Researcher: The binder covers a largely helical surface on a VWFA domain-containing protein from Dreissena polymorpha. It is a nanobody, and both chains are numbered sequentially, without an antibody numbering scheme.

Target: MDLLVVTDLSASTTSAGLASVRTFLSEMVSRMSVNNRYTHVGNMAYARGVSTLMTLESGQFPDRVLRSLNSGFRISPFREVNTGFALHQACKVFTSYCRRHVEKRLLLITDEISSDTGLSRIQSEKLKAKGVRIIVIGSDVTEANQLASGPQYVFKINSYTNMPSLDAVLVAFK

Starting binder: QVQLVESGGGLVQAGGSLRLSCAASGSISEITRMGWYRQAPGKQRELVAAIFPSGYTKYADSVKGRFTLSRDNAKNTVYLQMNSLKPEDTAVYYCNVLSDDFYWGQGTQVTVSS

Backbone model:
């Protein structure tokens, strides 16, 4: 599969929350078959803007993915949570920078409501129309249900220090 | 900033056992993973075993059932118990810590004679 991880690291993110998400994602990736043939993992962090920390193409190398989830994962100075802009950039990835004949997954991780809710809804529908399955780990159930590909792809959290069961999230990728 | 002290390598006959240890010290951010890589002459460095804060342990297929990785959180130390050693296990074994970056030990030679 081609998996794009899209993480909200806005200024409200705590150091403990960052460490929790970093550990969750690093173990998740380590349980996957990350190589040139099977899973490629891209990595994006966002707040007001979007940073591409790992492309899907380079995401065939598991140690590079792990480094991007650790050394590249930093709290933004900006409070805006522009999920819609991040999903817009994800649409570009799944249009031009992905493998054509593999399953496409997007994991959205956010502990806040989007600052750009109209755009987030529009871009989520564009991604779904491209055959991208959207899994949401989010704090706002209403927005998570709007963005996710179905109720089985919604994982509610109260904060980043209380990430969901990794086993449950891994089932969502199957 | 992170210092890794490795011990326990050496020469052993096939079918024998060795226990490697690695202690991490210095400016340690939250550790995401600890483990061991190995590199045989002319080959790329490969992951042998890794342990996560949850206790999840990942092993290379070639060592499953023979090697056991364990961790002493109080000492920031990992141990690699290597049983039923084969000549193909001969390599330099590197302790590895993942936190804000990858940190590497100096390496310890393991030689398994037939």
């Amino acid at each position: 599969m081609d998996l794009l991880v899209v993480t909200d690291l806005s200024a409200s993110t705590t150091s403990a929350g960052l460490a929790s998400v970093r550990t969750f994602l690093s173990e998740m990736v380590s349980r996957m078959s990350v190589n040139n043939r099977y899973t490629h993992v891209g990595n994006m962090a966002y707040a007001r803007g979007v940073s591409t920390l790992m492309t899907l193409e380079s995401g065939q190398f598991p140690d590079r993915v792990l480094r991007s989830l650790n050394s590249g994962f930093r709290i933004s100075p900006f409070r805006e949570v522009n999920t819609g802009f991040a999903l817009h950039q994800a649409c570009k990835v799944f249009t031009s920078y992905c493998r054509r004949h593999v399953e496409k997954r997007l994991l959205l991780i956010t502990d806040e409501i989007s600052s750009d809710t109209g755009l987030s809804r529009i871009q989520s529908e564009k991604l779904k129309a491209k055959g991208v399955r959207i899994i949401v780990i989010g704090s706002d159930v209403t927005e998570a249900n709007q963005l996710a590909s179905g109720p089985q792809y919604v994982f509610k959290i109260n904060s980043y220090t209380n990430m969901p069961s990794l086993d449950a999230v891994l089932v969502a990728f199957k | 900033q992170v210092q890794l002290v490795e011990s326990g390598g050496g020469l052993v006959q096939a079918g024998g056992s060795l226990r490697l240890s690695c202690a991490a010290s210095g400016s340690i951010s939250e550790i995401t993973r600890m483990g061991w890589y190995r590199q045989a002459p002319g080959k790329q460095r490969e992951l042998v075993a890794a342990i996560f804060p949850s206790g999840y342990t990942k092993y290379a297929d070639s060592v499953k059932g023979r090697f056991t990785l364990s961790r002493d959180n109080a000492k920031n130390t990992v141990y690699l118990q290597m049983n039923s050693l084969k000549p193909e296990d001969t390599a330099v074994y590197y302790c590895n810590v993942l936190s804000d970056d990858f940190y590497w030990g100096q390496g310890t030679q393991v030689t398994v004679s037939s």

How do they meet?

Modeller: The binder's CDR1 and CDR2 lie mainly along the target's helical stretch from A19 to R31, while CDR3 faces a second stretch, from D63 to S71. All structures and outcomes here are computed, and none has been tested experimentally.

Researcher: Each round changes the working design, meaning the best so far. Is the interaction likely to be reinforced by F102K, in CDR3?

Modeller: No, it is likely to be badly undermined. The binder's F102 rests against the target's D63, L66 and R67, and with lysine no reliable pose emerges. Losing the ring and putting a positive charge near R67 could both hurt.

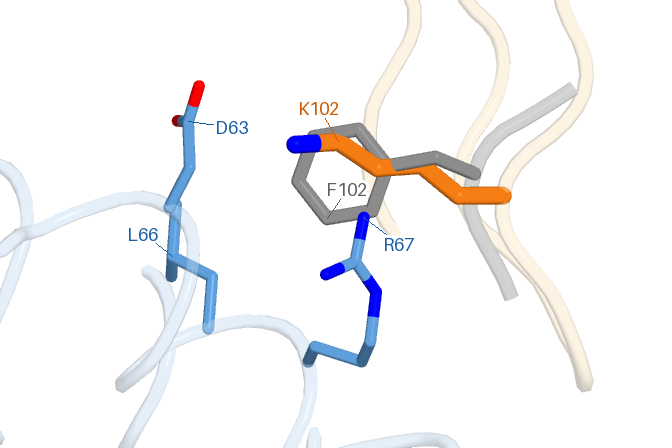
F102K laid onto the earlier pose near D63, L66 and R67, with the old side chain gray, the new one orange and target residues blue. The close-ups each come from a single predicted structure, whose polar contacts are dashed; the text follows the consensus of the predictions, so the two can differ.

Researcher: Judge F52Y, in CDR2: does predicted binding drop?

Modeller: Yes, sharply. The binder's F52 lies against the target's S26, E27 and S30, whereas the tyrosine variant cannot be placed with confidence. Tyrosine adds only a hydroxyl, so I infer a snug site with little room for a polar tip.

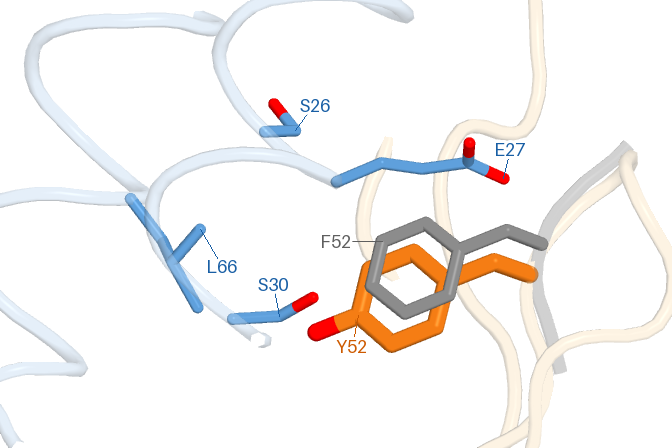
F52Y with the target's S26, E27, S30 and L66.

Researcher: True or false: with F52L and S99D, the binder is predicted to bind less well than the working design.

Modeller: True, far less well, and its placement is uncertain. Leucine removes the ring at binder position 52, while aspartate adds a charge in CDR3, where S99 only grazes the target's N70. This round cannot separate their effects.

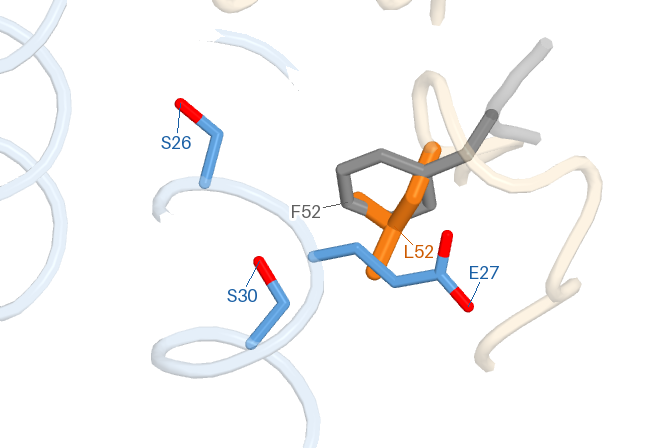
F52L laid onto the earlier pose beside the target's S26, E27 and S30.

Researcher: Are S54L and F102S together likely to strengthen the interaction?

Modeller: No, they probably weaken it greatly, and no dependable pose remains. Leucine cannot make the hydrogen bond from the binder's S54 to the target's E27, and serine is too small to cover what F102 covers. Either loss could be responsible.

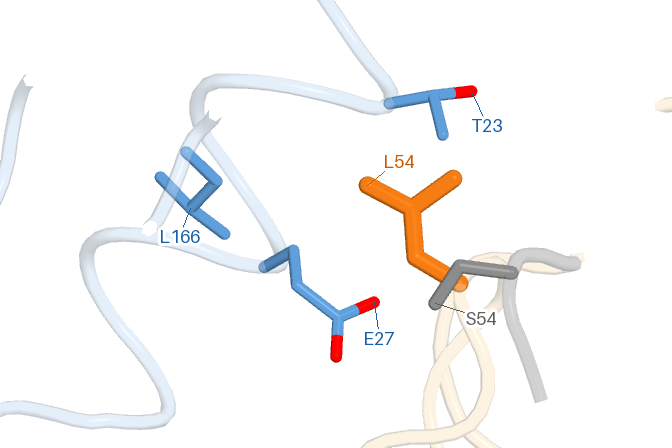
S54L with the target's T23, E27 and L166.

Researcher: Does predicted binding drop with T32S, in CDR1?

Modeller: No, it holds about steady. The binder's T32 touches and hydrogen-bonds to the target's N70, while serine does the same with the target's T23. One polar contact seems to stand in for another. The working design keeps threonine.

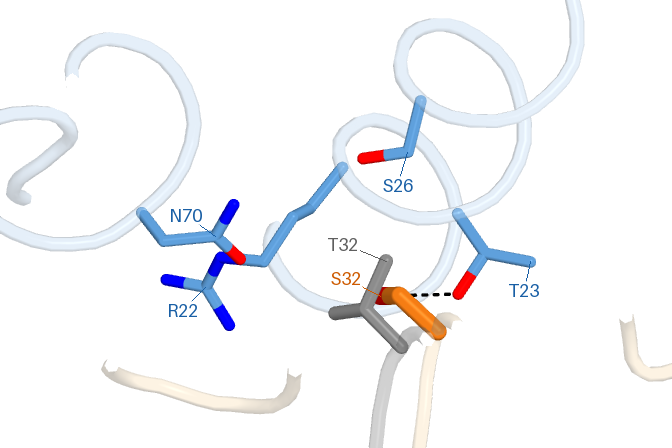
T32S with the target's R22, T23, S26 and N70.

Researcher: True or false: S99A with D101N lowers predicted binding.

Modeller: True, it is expected to bind less well. Alanine, like serine, just brushes the target's N70. The binder's D101 forms a salt bridge with the target's R67, which neutral asparagine hardly reaches, and the backbone hydrogen bond from the binder's D100 to the target's S71 also goes. The lost charge is a plausible cause, though neither change is isolated.

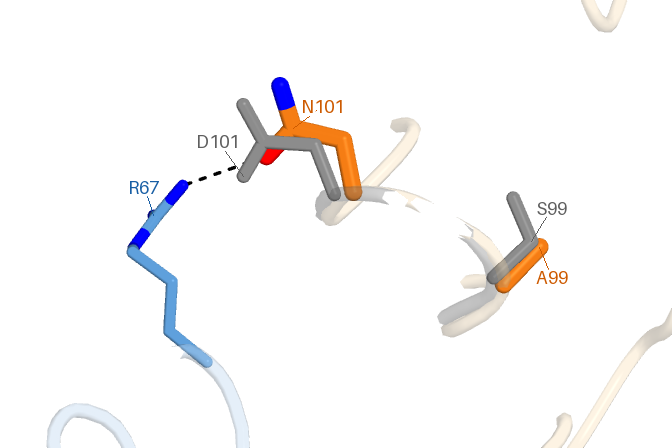
D101N and S99A with the target's R67.

Researcher: Is T32I likely to reinforce the interaction?

Modeller: No, it likely undermines it. Isoleucine gives up the hydrogen bond to the target's N70 and leans on R22 instead, while the binder's E30 loses contact with the target's A19. The larger side chain may nudge CDR1 out of place.

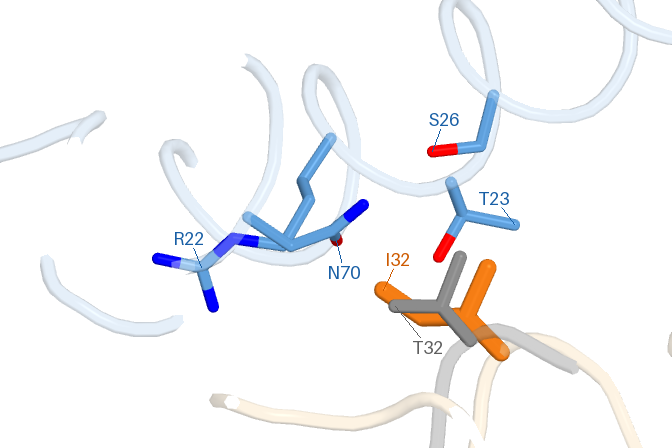
T32I with the target's R22, T23, S26 and N70.

Researcher: Judge Y56W, in CDR2: does predicted binding fall?

Modeller: No, it climbs. The binder's Y56 lies against the target's E27 and R31, and tryptophan keeps both while also reaching the target's S30. Its broader ring probably covers more of the helix, including the nonpolar parts of those long charged side chains. W56 joins the working design.

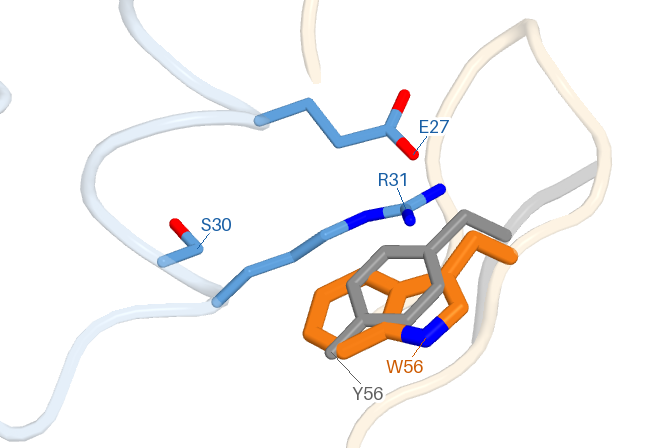
Y56W with the target's E27, S30 and R31.

Researcher: True or false: with E30S and T32V in CDR1, the modelled binder no longer binds as well.

Modeller: False, it is predicted to bind better, and both changes carry forward. In the preceding design, the binder's E30 touches the target's A19 and forms a salt bridge with R22; serine makes no lasting contact. Valine trades threonine's hydrogen bond to the target's N70 for packing against T23. Being smaller than isoleucine, it may fit more easily, but neither change can take the credit alone.

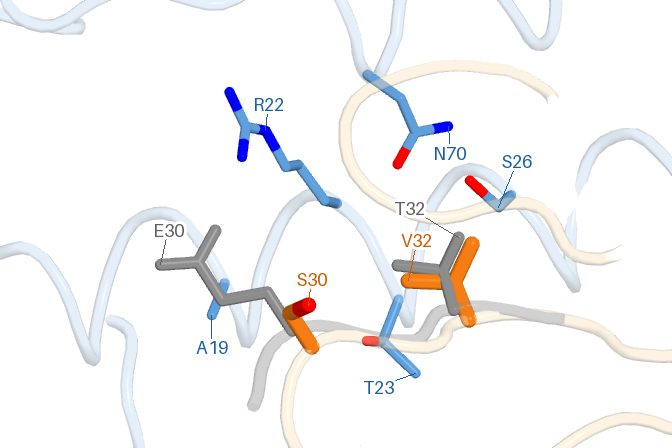
T32V and E30S with the target's A19, R22, T23, S26 and N70.

Researcher: Is the interaction likely to be strengthened by S99K?

Modeller: Yes, likely strengthened, so K99 enters the working design. Both serine and lysine merely skim the target's N70. Elsewhere, the binder's K58 gains packing against the target's S30. The effect may be indirect, as the contacts at position 99 do not explain it.

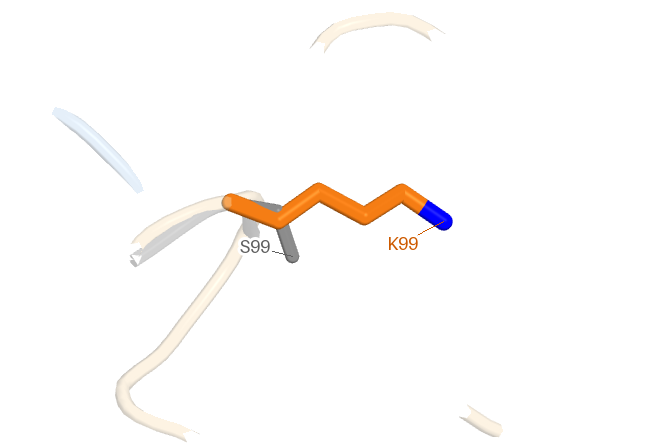
S99K, with no target residue near enough to be drawn.

Researcher: Does predicted binding drop with D101E?

Modeller: Yes, it drops. Glutamate keeps the negative charge but loses the salt bridge to the target's R67, making only glancing contact with R67 and S71. Alongside the asparagine variant, this suggests the position needs both aspartate's charge and its shorter reach.

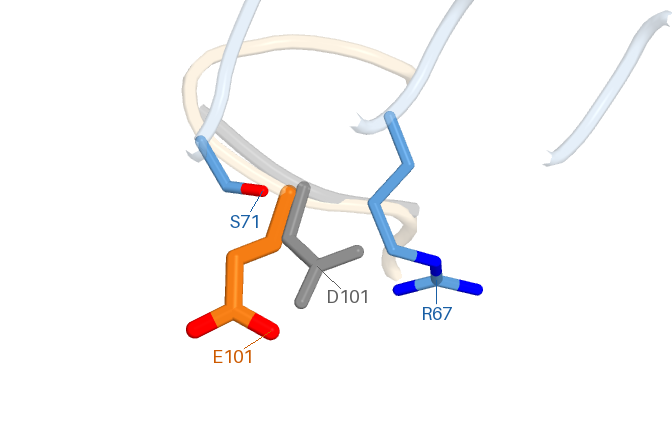
D101E with the target's R67 and S71.

Researcher: True or false: W56Y with K99S is predicted to bind less well than the working design.

Modeller: True. Tyrosine still meets the target's E27 and R31 but misses S30, and the binder's K58 loses its packing there too. Serine at binder position 99 remains at the fringe of the target's N70. The loss agrees with the separate gains from W56 and K99, which both stay.

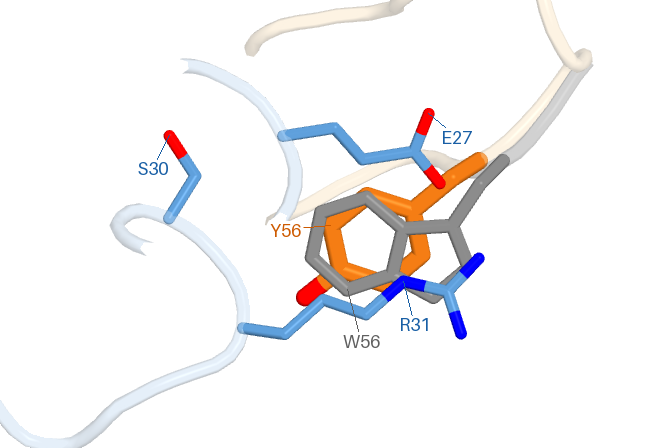
W56Y with the target's E27, S30 and R31.

Researcher: Is W56I likely to reinforce the interaction?

Modeller: No, it is expected to undermine it severely, leaving no convincing pose. Isoleucine is hydrophobic but lacks the flat face that tryptophan spreads over the target's E27, S30 and R31. Since tyrosine falls between them, broad aromatic coverage seems to be what counts.

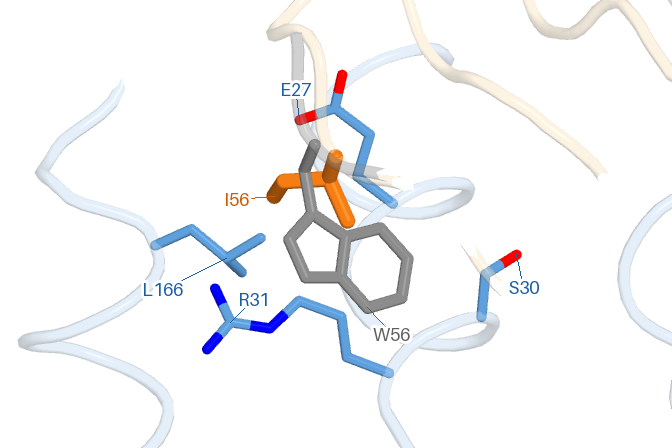
W56I with the target's E27, S30, R31 and L166.

Researcher: Judge F52L on its own: does predicted binding drop?

Modeller: Yes, steeply, and the binder cannot be reliably positioned. This time the loss belongs to leucine alone. With tyrosine also faring poorly, the target's S26, E27 and S30 appear to favor phenylalanine's particular shape and nonpolar edge.

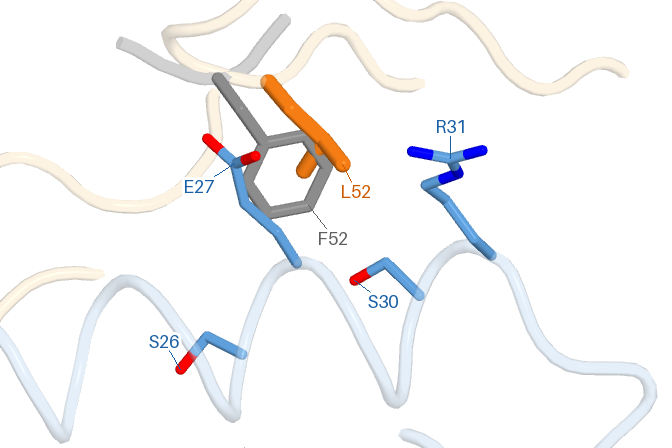
F52L with the target's S26, E27, S30 and R31.

Researcher: True or false: D100N weakens predicted binding.

Modeller: False, it is modelled to bind about as well. Both residues hydrogen-bond backbone to backbone with the target's S71, which probably explains why the side-chain charge matters little. The working design retains D100.

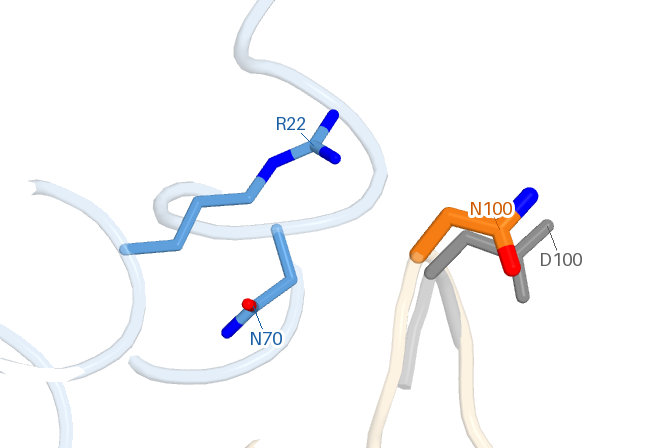
D100N with the target's R22 and N70.

Researcher: Is F102H likely to strengthen the interaction?

Modeller: No, it is likely to weaken it greatly. Histidine keeps no stable contact where phenylalanine meets the target's D63, L66 and R67. The binder's framework Y37 also loses its hydrogen bond and packing with D63, and the binder's F52 loses the target's S26. A smaller, more polar ring seems unable to hold this patch, and neighboring contacts loosen with it.

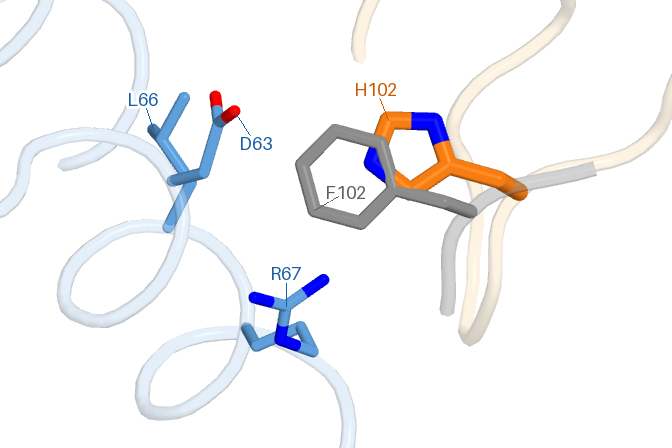
F102H with the target's D63, L66 and R67.

Researcher: Does predicted binding drop with S54A and K58I, both in CDR2?

Modeller: Yes, a great deal, with no trustworthy pose left. Alanine cannot hydrogen-bond to the target's E27. Isoleucine cannot replace the binder's K58 as a side-chain donor to the backbone of the target's S30, a residue the lysine also lies against. Either or both may matter.

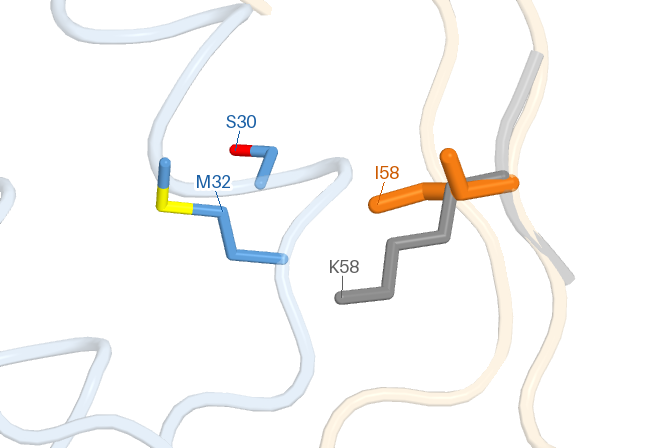
K58I with the target's S30 and M32.

Researcher: Which design comes out best overall?

Modeller: The one carrying E30S, T32V, Y56W and S99K. It is predicted to bind far better than the start, with a confidently modelled interface.

Final binder: QVQLVESGGGLVQAGGSLRLSCAASGSISSIVRMGWYRQAPGKQRELVAAIFPSGWTKYADSVKGRFTLSRDNAKNTVYLQMNSLKPEDTAVYYCNVLKDDFYWGQGTQVTVSS

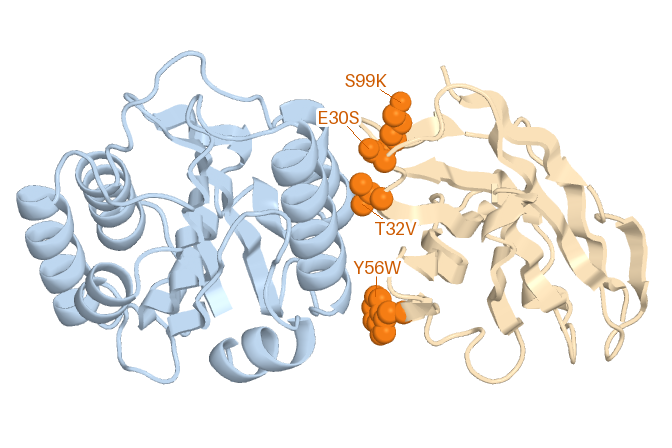
The final complex, with the target pale blue, the binder pale orange and the side chains that differ from the start as orange spheres.

Researcher: What does this target want from a binder?

Modeller: The predictions favor aromatic coverage of both helical stretches: phenylalanine at binder position 52 against the target's S26, E27 and S30, tryptophan at 56 over E27, S30 and R31, and phenylalanine at 102 against D63, L66 and R67. They also favor aspartate at 101, paired with the target's R67.

Around these, the binder's S54 and K58 supply hydrogen bonds that look worth keeping, though they change only in paired variants. Its Y37, P53 and L98 also contact the target but are never varied. Binder position 100 accepts aspartate or asparagine, lysine is favored at 99 for unclear reasons, and serine at 30 with valine at 32 is favored as a pair.

The predictions argue against tyrosine or leucine at binder position 52, isoleucine at 32 or 56, lysine or histidine at 102, and glutamate at 101. On this surface, even a chemically similar side chain can be a poor substitute when its shape or reach differs.